# Fitting a helical minibinder to a DUF438 surface

This site on a bacterial DUF438 domain-containing protein poses a mixed chemical problem. Its loops and helices display nonpolar side chains among charged groups and exposed backbone, and any polar group that a binder buries needs a partner to replace the water it loses.

Target sequence: MEALFLHIPIDITFVDKNDKVRFFSHSPNRVFERNRSVIGRDVRMCHPPGSVHIVEQILADFKSGKENKAVFWMSNFKGRFIYIEYSAVRGKKGEYLGVVEVTQDITQMRKLEGNQRLLSYSEK

Starting binder, 75 residues in three helices: SNLTPEERFEVGYDAWQEILRIVDEAAERGKITDAEATRVLELLNMLQRAFEARGDAAGLRTLARMRARLRRLLQ

All structures and outcomes here are computed predictions, untested by experiment. Each step is compared with the reference, meaning the best design so far. Residues belong to the binder unless marked as the target's.

## Helix 2 and the nonpolar patches

Step 1. Can the F51L variant be expected to out-bind the starting design?

Result: Yes, it is predicted to bind better, and it becomes the reference. Phe51 in helix 2 rests against target Pro49 and Gly50, which the smaller leucine only grazes. Elsewhere, Trp16 gains packing with target His47 and Met66 with target Pro49, while Tyr13 and Ala58 lose some. The salt bridge to target Glu56 passes from Arg61 to Arg65. Removing the ring may let the surrounding interface settle better.

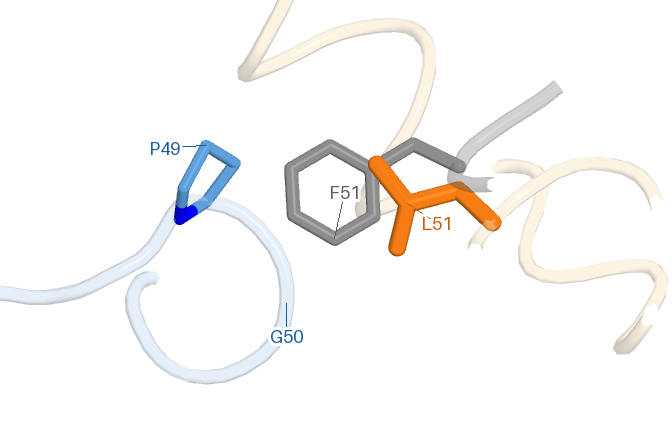
F51L beside target Pro49 and Gly50, with the old side chain in gray, the new one in orange and target residues in blue. Each close-up shows one of several predicted models, with close polar atoms joined by dashes; the text goes by what most predictions agree on, which may be fewer bonds.

Step 2. Does the F9L variant hold the target more tightly?

Result: Seemingly not; its predicted grip loosens. Phe9 in helix 1 lies against target Pro48, Met74 and Phe77. Leucine keeps the last two but loses the proline, suggesting that this patch needs the reach of a broad ring as well as nonpolar character. Phe9 stays.

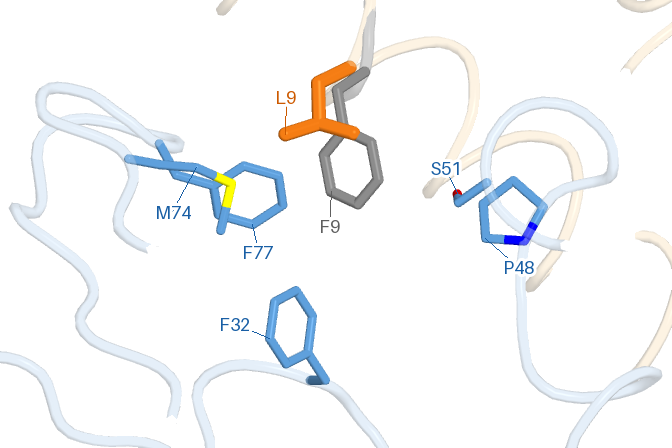
F9L with target Phe32, Pro48, Met74 and Phe77.

Step 3. If M46F were made, would binding suffer?

Result: No, it is predicted to hold steady. Neither side chain at this helix 2 position makes lasting contact with the target, which probably explains the tolerance. The mutation is not kept.

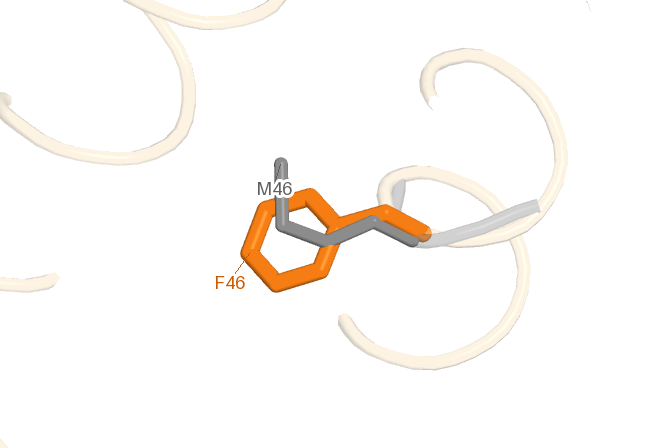
M46F, with no target residue near enough to draw.

Step 4. Do F9K, L51Q and T62F together favour or disfavour binding?

Result: They strongly disfavour predicted binding and are dropped. The variant cannot be placed reliably on the target, so its contacts are unknown. Lysine puts a charge where Phe9 meets a nonpolar patch, glutamine makes position 51 polar, and a bulky ring replaces Thr62, which sits in helix 3 against target Pro49 and Val52. Any of these could contribute.

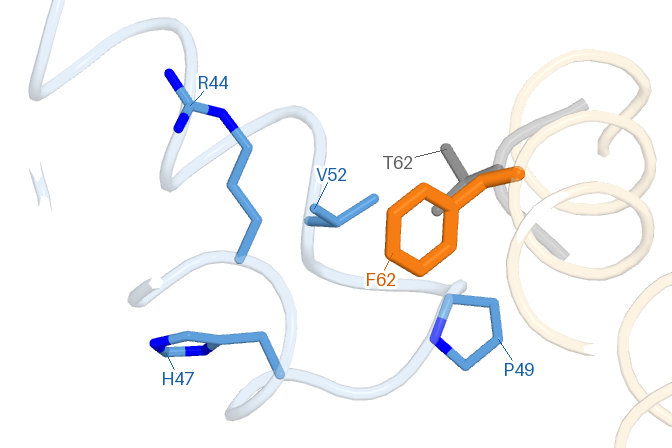
T62F with target Arg44, His47, Pro49 and Val52.

## Helix 1 and the target loops

Step 5. With E10V, does the binder become less sticky toward the target?

Result: No, it is modelled as about equally sticky. Glu10 leans on target Phe77 and Lys78 and hydrogen-bonds to that lysine's backbone. Valine keeps the packing without the bond, so the bond appears dispensable. The reference is unchanged.

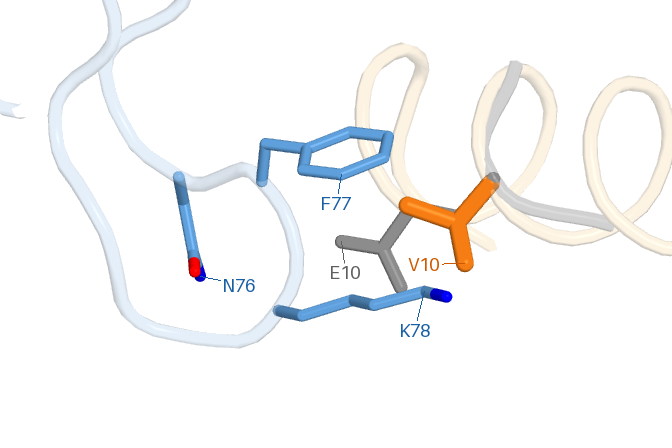
E10V with target Asn76, Phe77 and Lys78.

Step 6. Is the combination of Y13K, W16V and L20R bad news for binding?

Result: Yes, predicted binding suffers badly, and no dependable bound arrangement emerges. In the reference, Tyr13 touches target Phe32 and Phe77 and bonds to the backbone of target Glu33. Trp16 covers target Met45, His47, Pro48 and Pro49, bonding to the backbone of the first two, and Leu20 also meets target Met45. Losing both rings while adding positive charges plausibly dismantles this face, though the effects cannot be separated. None is kept.

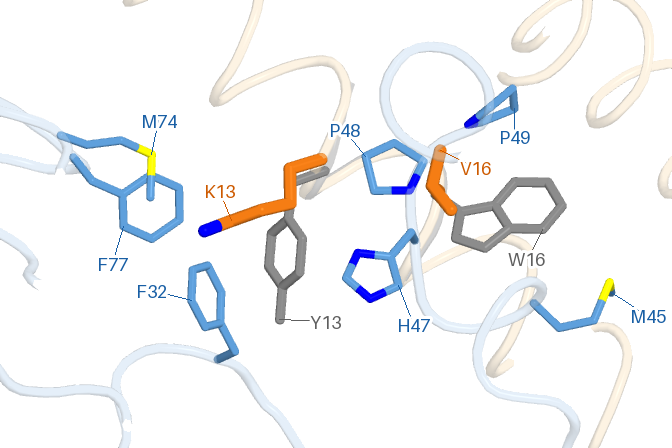
W16V and Y13K, laid onto the earlier design's pose, with target Phe32, Met45, Pro48, Pro49 and Phe77.

## Helix 3 and the surface around target Pro49

Step 7. Can a variant with D56S, G59A and M66Y out-bind the reference?

Result: No, it is predicted to fall short and is set aside. Ser56 loses the loop's faint contact with target Gly50, which Ala59 now meets. Tyr66 keeps the methionine's partners, adds target Val52 and bonds to the backbone of target Arg44, while Trp16 loses packing with target His47. These mostly added contacts do not explain the decline.

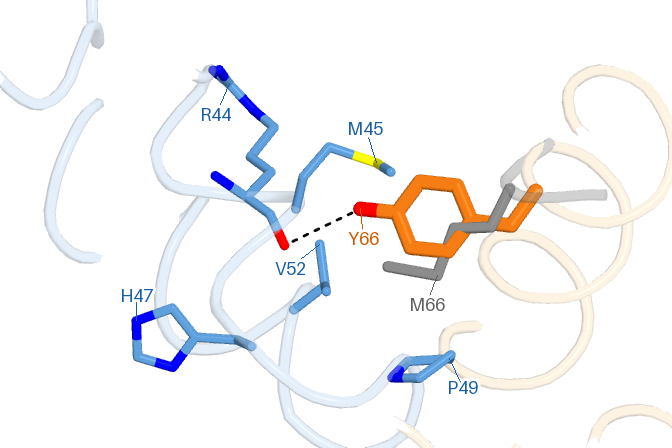
M66Y with target Arg44, Met45, Pro49 and Val52.

Step 8. Does a variant with A57K, T62V and L74A hold the target more tightly?

Result: Seemingly yes; its predicted grip is far tighter, and all three mutations join F51L in the reference. Valine replaces the hydroxyl of Thr62 with a methyl group, keeping target Pro49 and Val52 and adding target Arg44 and Met45. Tyr13 and Leu51 gain packing, while Trp16 and Met66 lose some and Arg65 loses its bridge to target Glu56.

A compact, wholly nonpolar side chain may be easier to bury here. However, no variant isolates T62V, and although positions 57 and 74 have no lasting target contact, they could influence helix 3 itself.

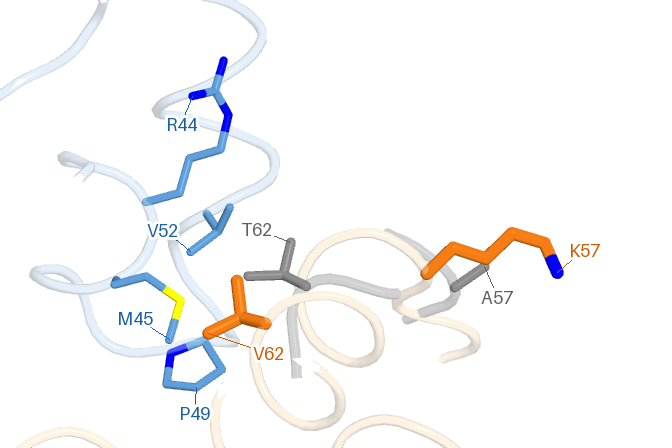
T62V and A57K, with the old binder laid onto the new pose, and target Arg44, Met45, Pro49 and Val52.

Step 9. If A58S, G59W and R65V were made, would binding suffer?

Result: Yes, it is predicted to suffer, so the reference stands. Ser58 bonds to the backbone of target His53 but leaves target Val52, and Trp59 presses on target Pro49. Val65 retains target Met45 but loses the arginine's salt bridge to target Asp42. The lost charge pair or the added bulk may outweigh the new contacts.

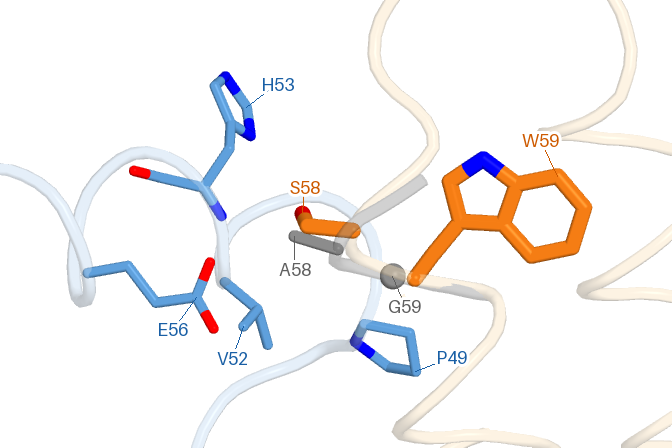
A58S and G59W with target Pro49, Val52, His53 and Glu56.

Step 10. Do F9E, D56S and M66R together favour or disfavour binding?

Result: They heavily disfavour computed binding and are discarded. The binder shifts, and Glu9 holds none of the phenylalanine's nonpolar partners. Ser56 loses the loop's light contacts. Arg66 bonds to the backbone of target Arg44 and His47, while Trp16 loses its bond to that histidine. Losing Phe9 is a likely contributor, consistent with step 2.

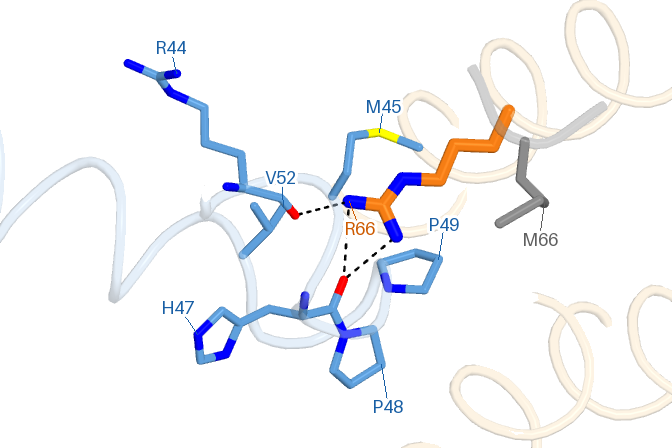
M66R with target Arg44, Met45, His47 and Pro49.

Step 11. With D56H, A58I and R69Y, does the binder become less sticky?

Result: Yes, it is modelled as far less sticky, and none is retained. His56 gains packing and hydrogen bonds with target Gly50 and His53, Ile58 keeps the alanine's partners, and Tyr69 removes a positive charge near target Arg41. These changes look harmless or helpful, so the contacts leave the loss unexplained.

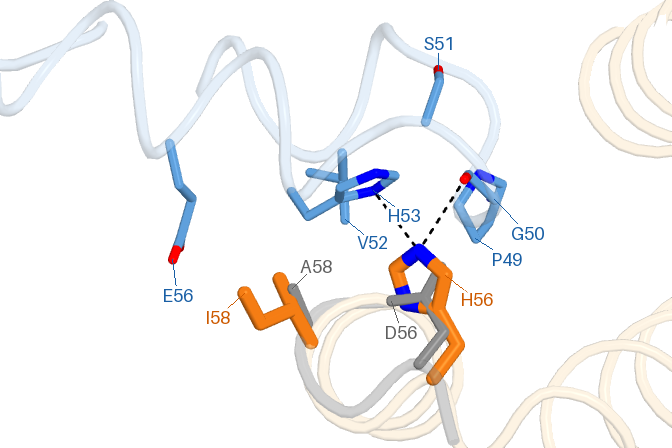
D56H and A58I with target Gly50, Val52, His53 and Glu56.

## The helix 1 face and its polar borders

Step 12. Is E10Q bad news for binding?

Result: No, the predicted effect is about neutral. Glutamine preserves the packing on target Phe77 and Lys78 and the backbone bond, although Tyr13 slips off that lysine. The negative charge seems unnecessary, as in step 5. Glu10 remains.

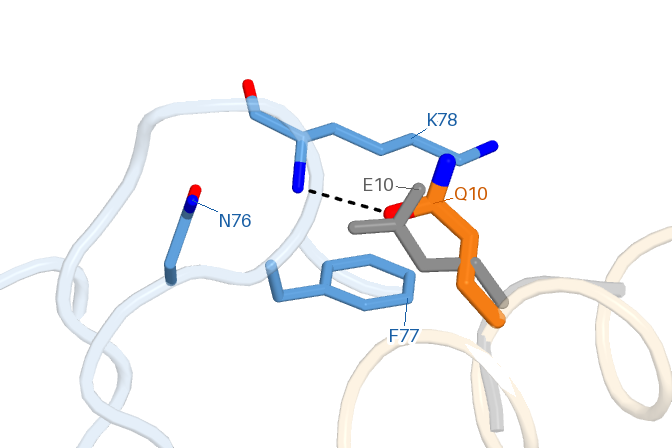
E10Q with target Asn76, Phe77 and Lys78.

Step 13. Can a variant with W16M, L20V and R65I out-bind the reference?

Result: No, its predicted binding falls short, and it is dropped. Met16 covers the same target residues as tryptophan but makes neither backbone hydrogen bond. Val20 loses a faint touch on target Met45, Ile65 gives up the bridge to target Asp42, and Val62 leaves target Pro49. Nonpolar coverage alone may be a poor substitute for these polar links.

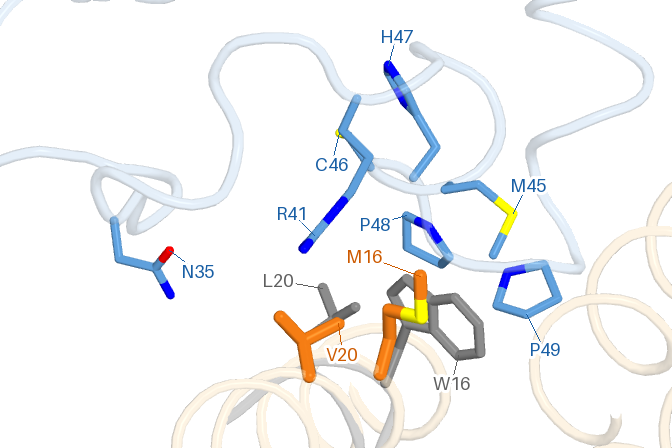
W16M and L20V with target Arg41, Met45, His47, Pro48 and Pro49.

Step 14. Does a variant with Y13S, D24Q and A58N hold the target more tightly?

Result: Seemingly not; its modelled grip loosens greatly, and the reference stays. Ser13 only brushes target Phe32, Pro48 and Phe77 and lacks the tyrosine's bond to target Glu33. Gln24 trades a hydrogen bond to target Ser37 and a salt bridge to target Arg41 for simple packing. Asn58 turns from target Val52 and His53 to bond with target Glu56. The missing ring and charge pair are both plausible causes.

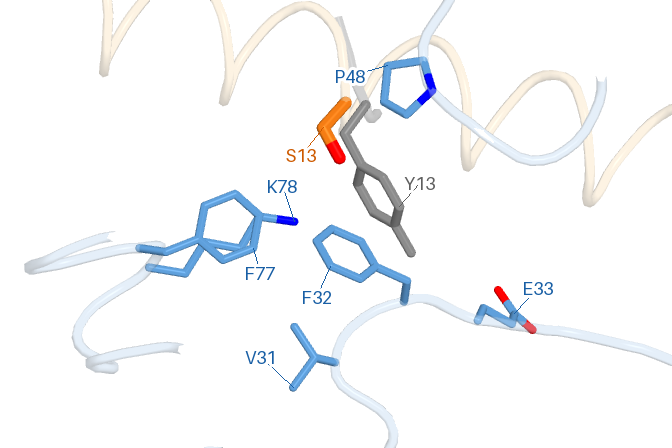
Y13S with target Phe32, Glu33, Pro48, Phe77 and Lys78.

Step 15. If E6D, L47Y and R61V were made, would binding suffer?

Result: Yes, it is expected to suffer, and these are not kept. Asp6 gains hydrogen bonds to target Ser75 and Asn76, and Tyr47 settles against target Pro49. However, Val61 loses the salt bridge that Arg61 makes with target Glu56 in the current reference, and Trp16 loses packing with target Met45. Those losses may outweigh the gains.

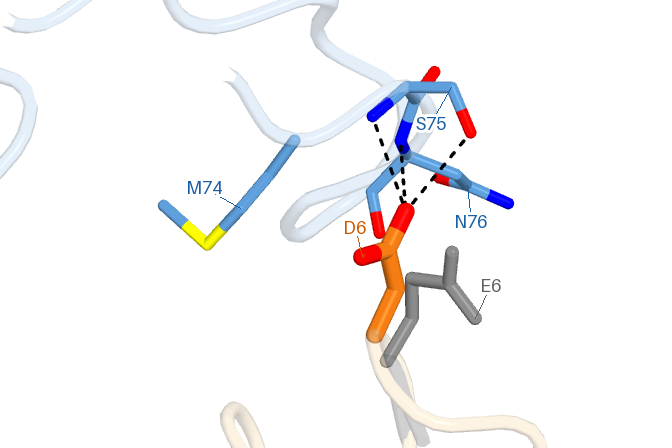
E6D with target Met74, Ser75 and Asn76.

Step 16. Does E10R favour or disfavour binding?

Result: It is predicted to do neither, and is not adopted. Arginine still lies against target Phe77 and Lys78, though the backbone bond disappears and Tyr13 loses touch with that lysine. Even charge reversal is tolerated, suggesting that position 10 needs little beyond some packing.

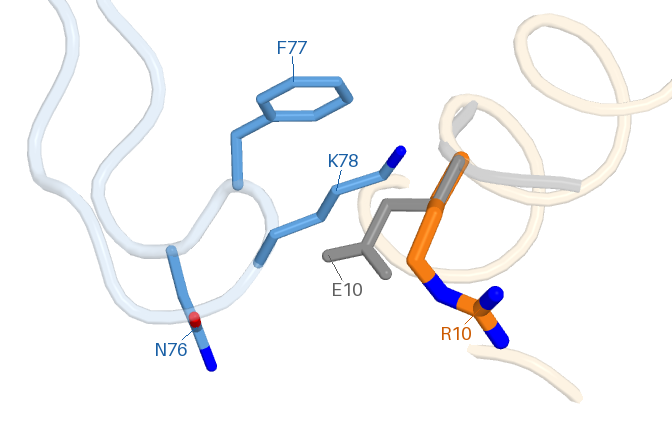
E10R with target Asn76, Phe77 and Lys78.

## The whole interface

The best design is the reference from step 8, carrying F51L, A57K, T62V and L74A. It is predicted to bind far better than the start, with a confidently modelled interface.

Final sequence: SNLTPEERFEVGYDAWQEILRIVDEAAERGKITDAEATRVLELLNMLQRALEARGDKAGLRVLARMRARLRRLAQ

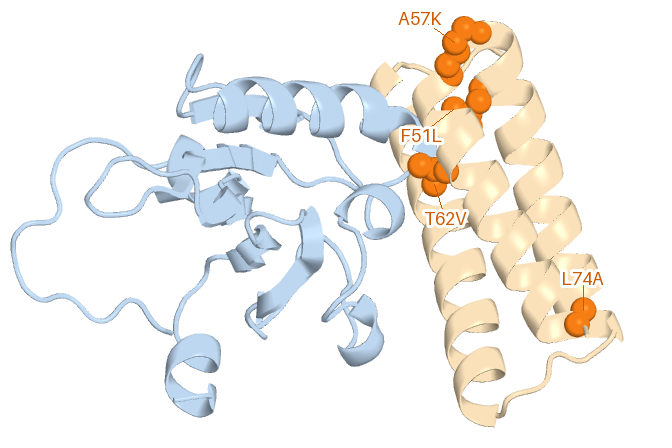
The final complex, with the target in pale blue, the binder in pale orange and side chains that differ from the start as orange spheres.

The predictions favour an aromatic face on helix 1. Phe9 and Tyr13 cover the patch around target Phe32, Pro48 and Phe77, Trp16 spans target Met45 to Pro49, and both Tyr13 and Trp16 bond to target backbone. Only Phe9 is tested alone, but every variant that replaces one of these rings fares worse.

Around target Pro49, the predictions favour moderate nonpolar side chains: leucine over phenylalanine at 51 and, less certainly, valine at 62, with small residues at 58 and 59. At the borders they favour keeping Asp24, Arg61 and Arg65 opposite target Arg41, Glu56 and Asp42 respectively, though that evidence comes from combined mutations. Positions 10 and 46 tolerate the substitutions tried. The changes to avoid are shrinking or charging the aromatic face, and giving up salt bridges simply to add contacts elsewhere.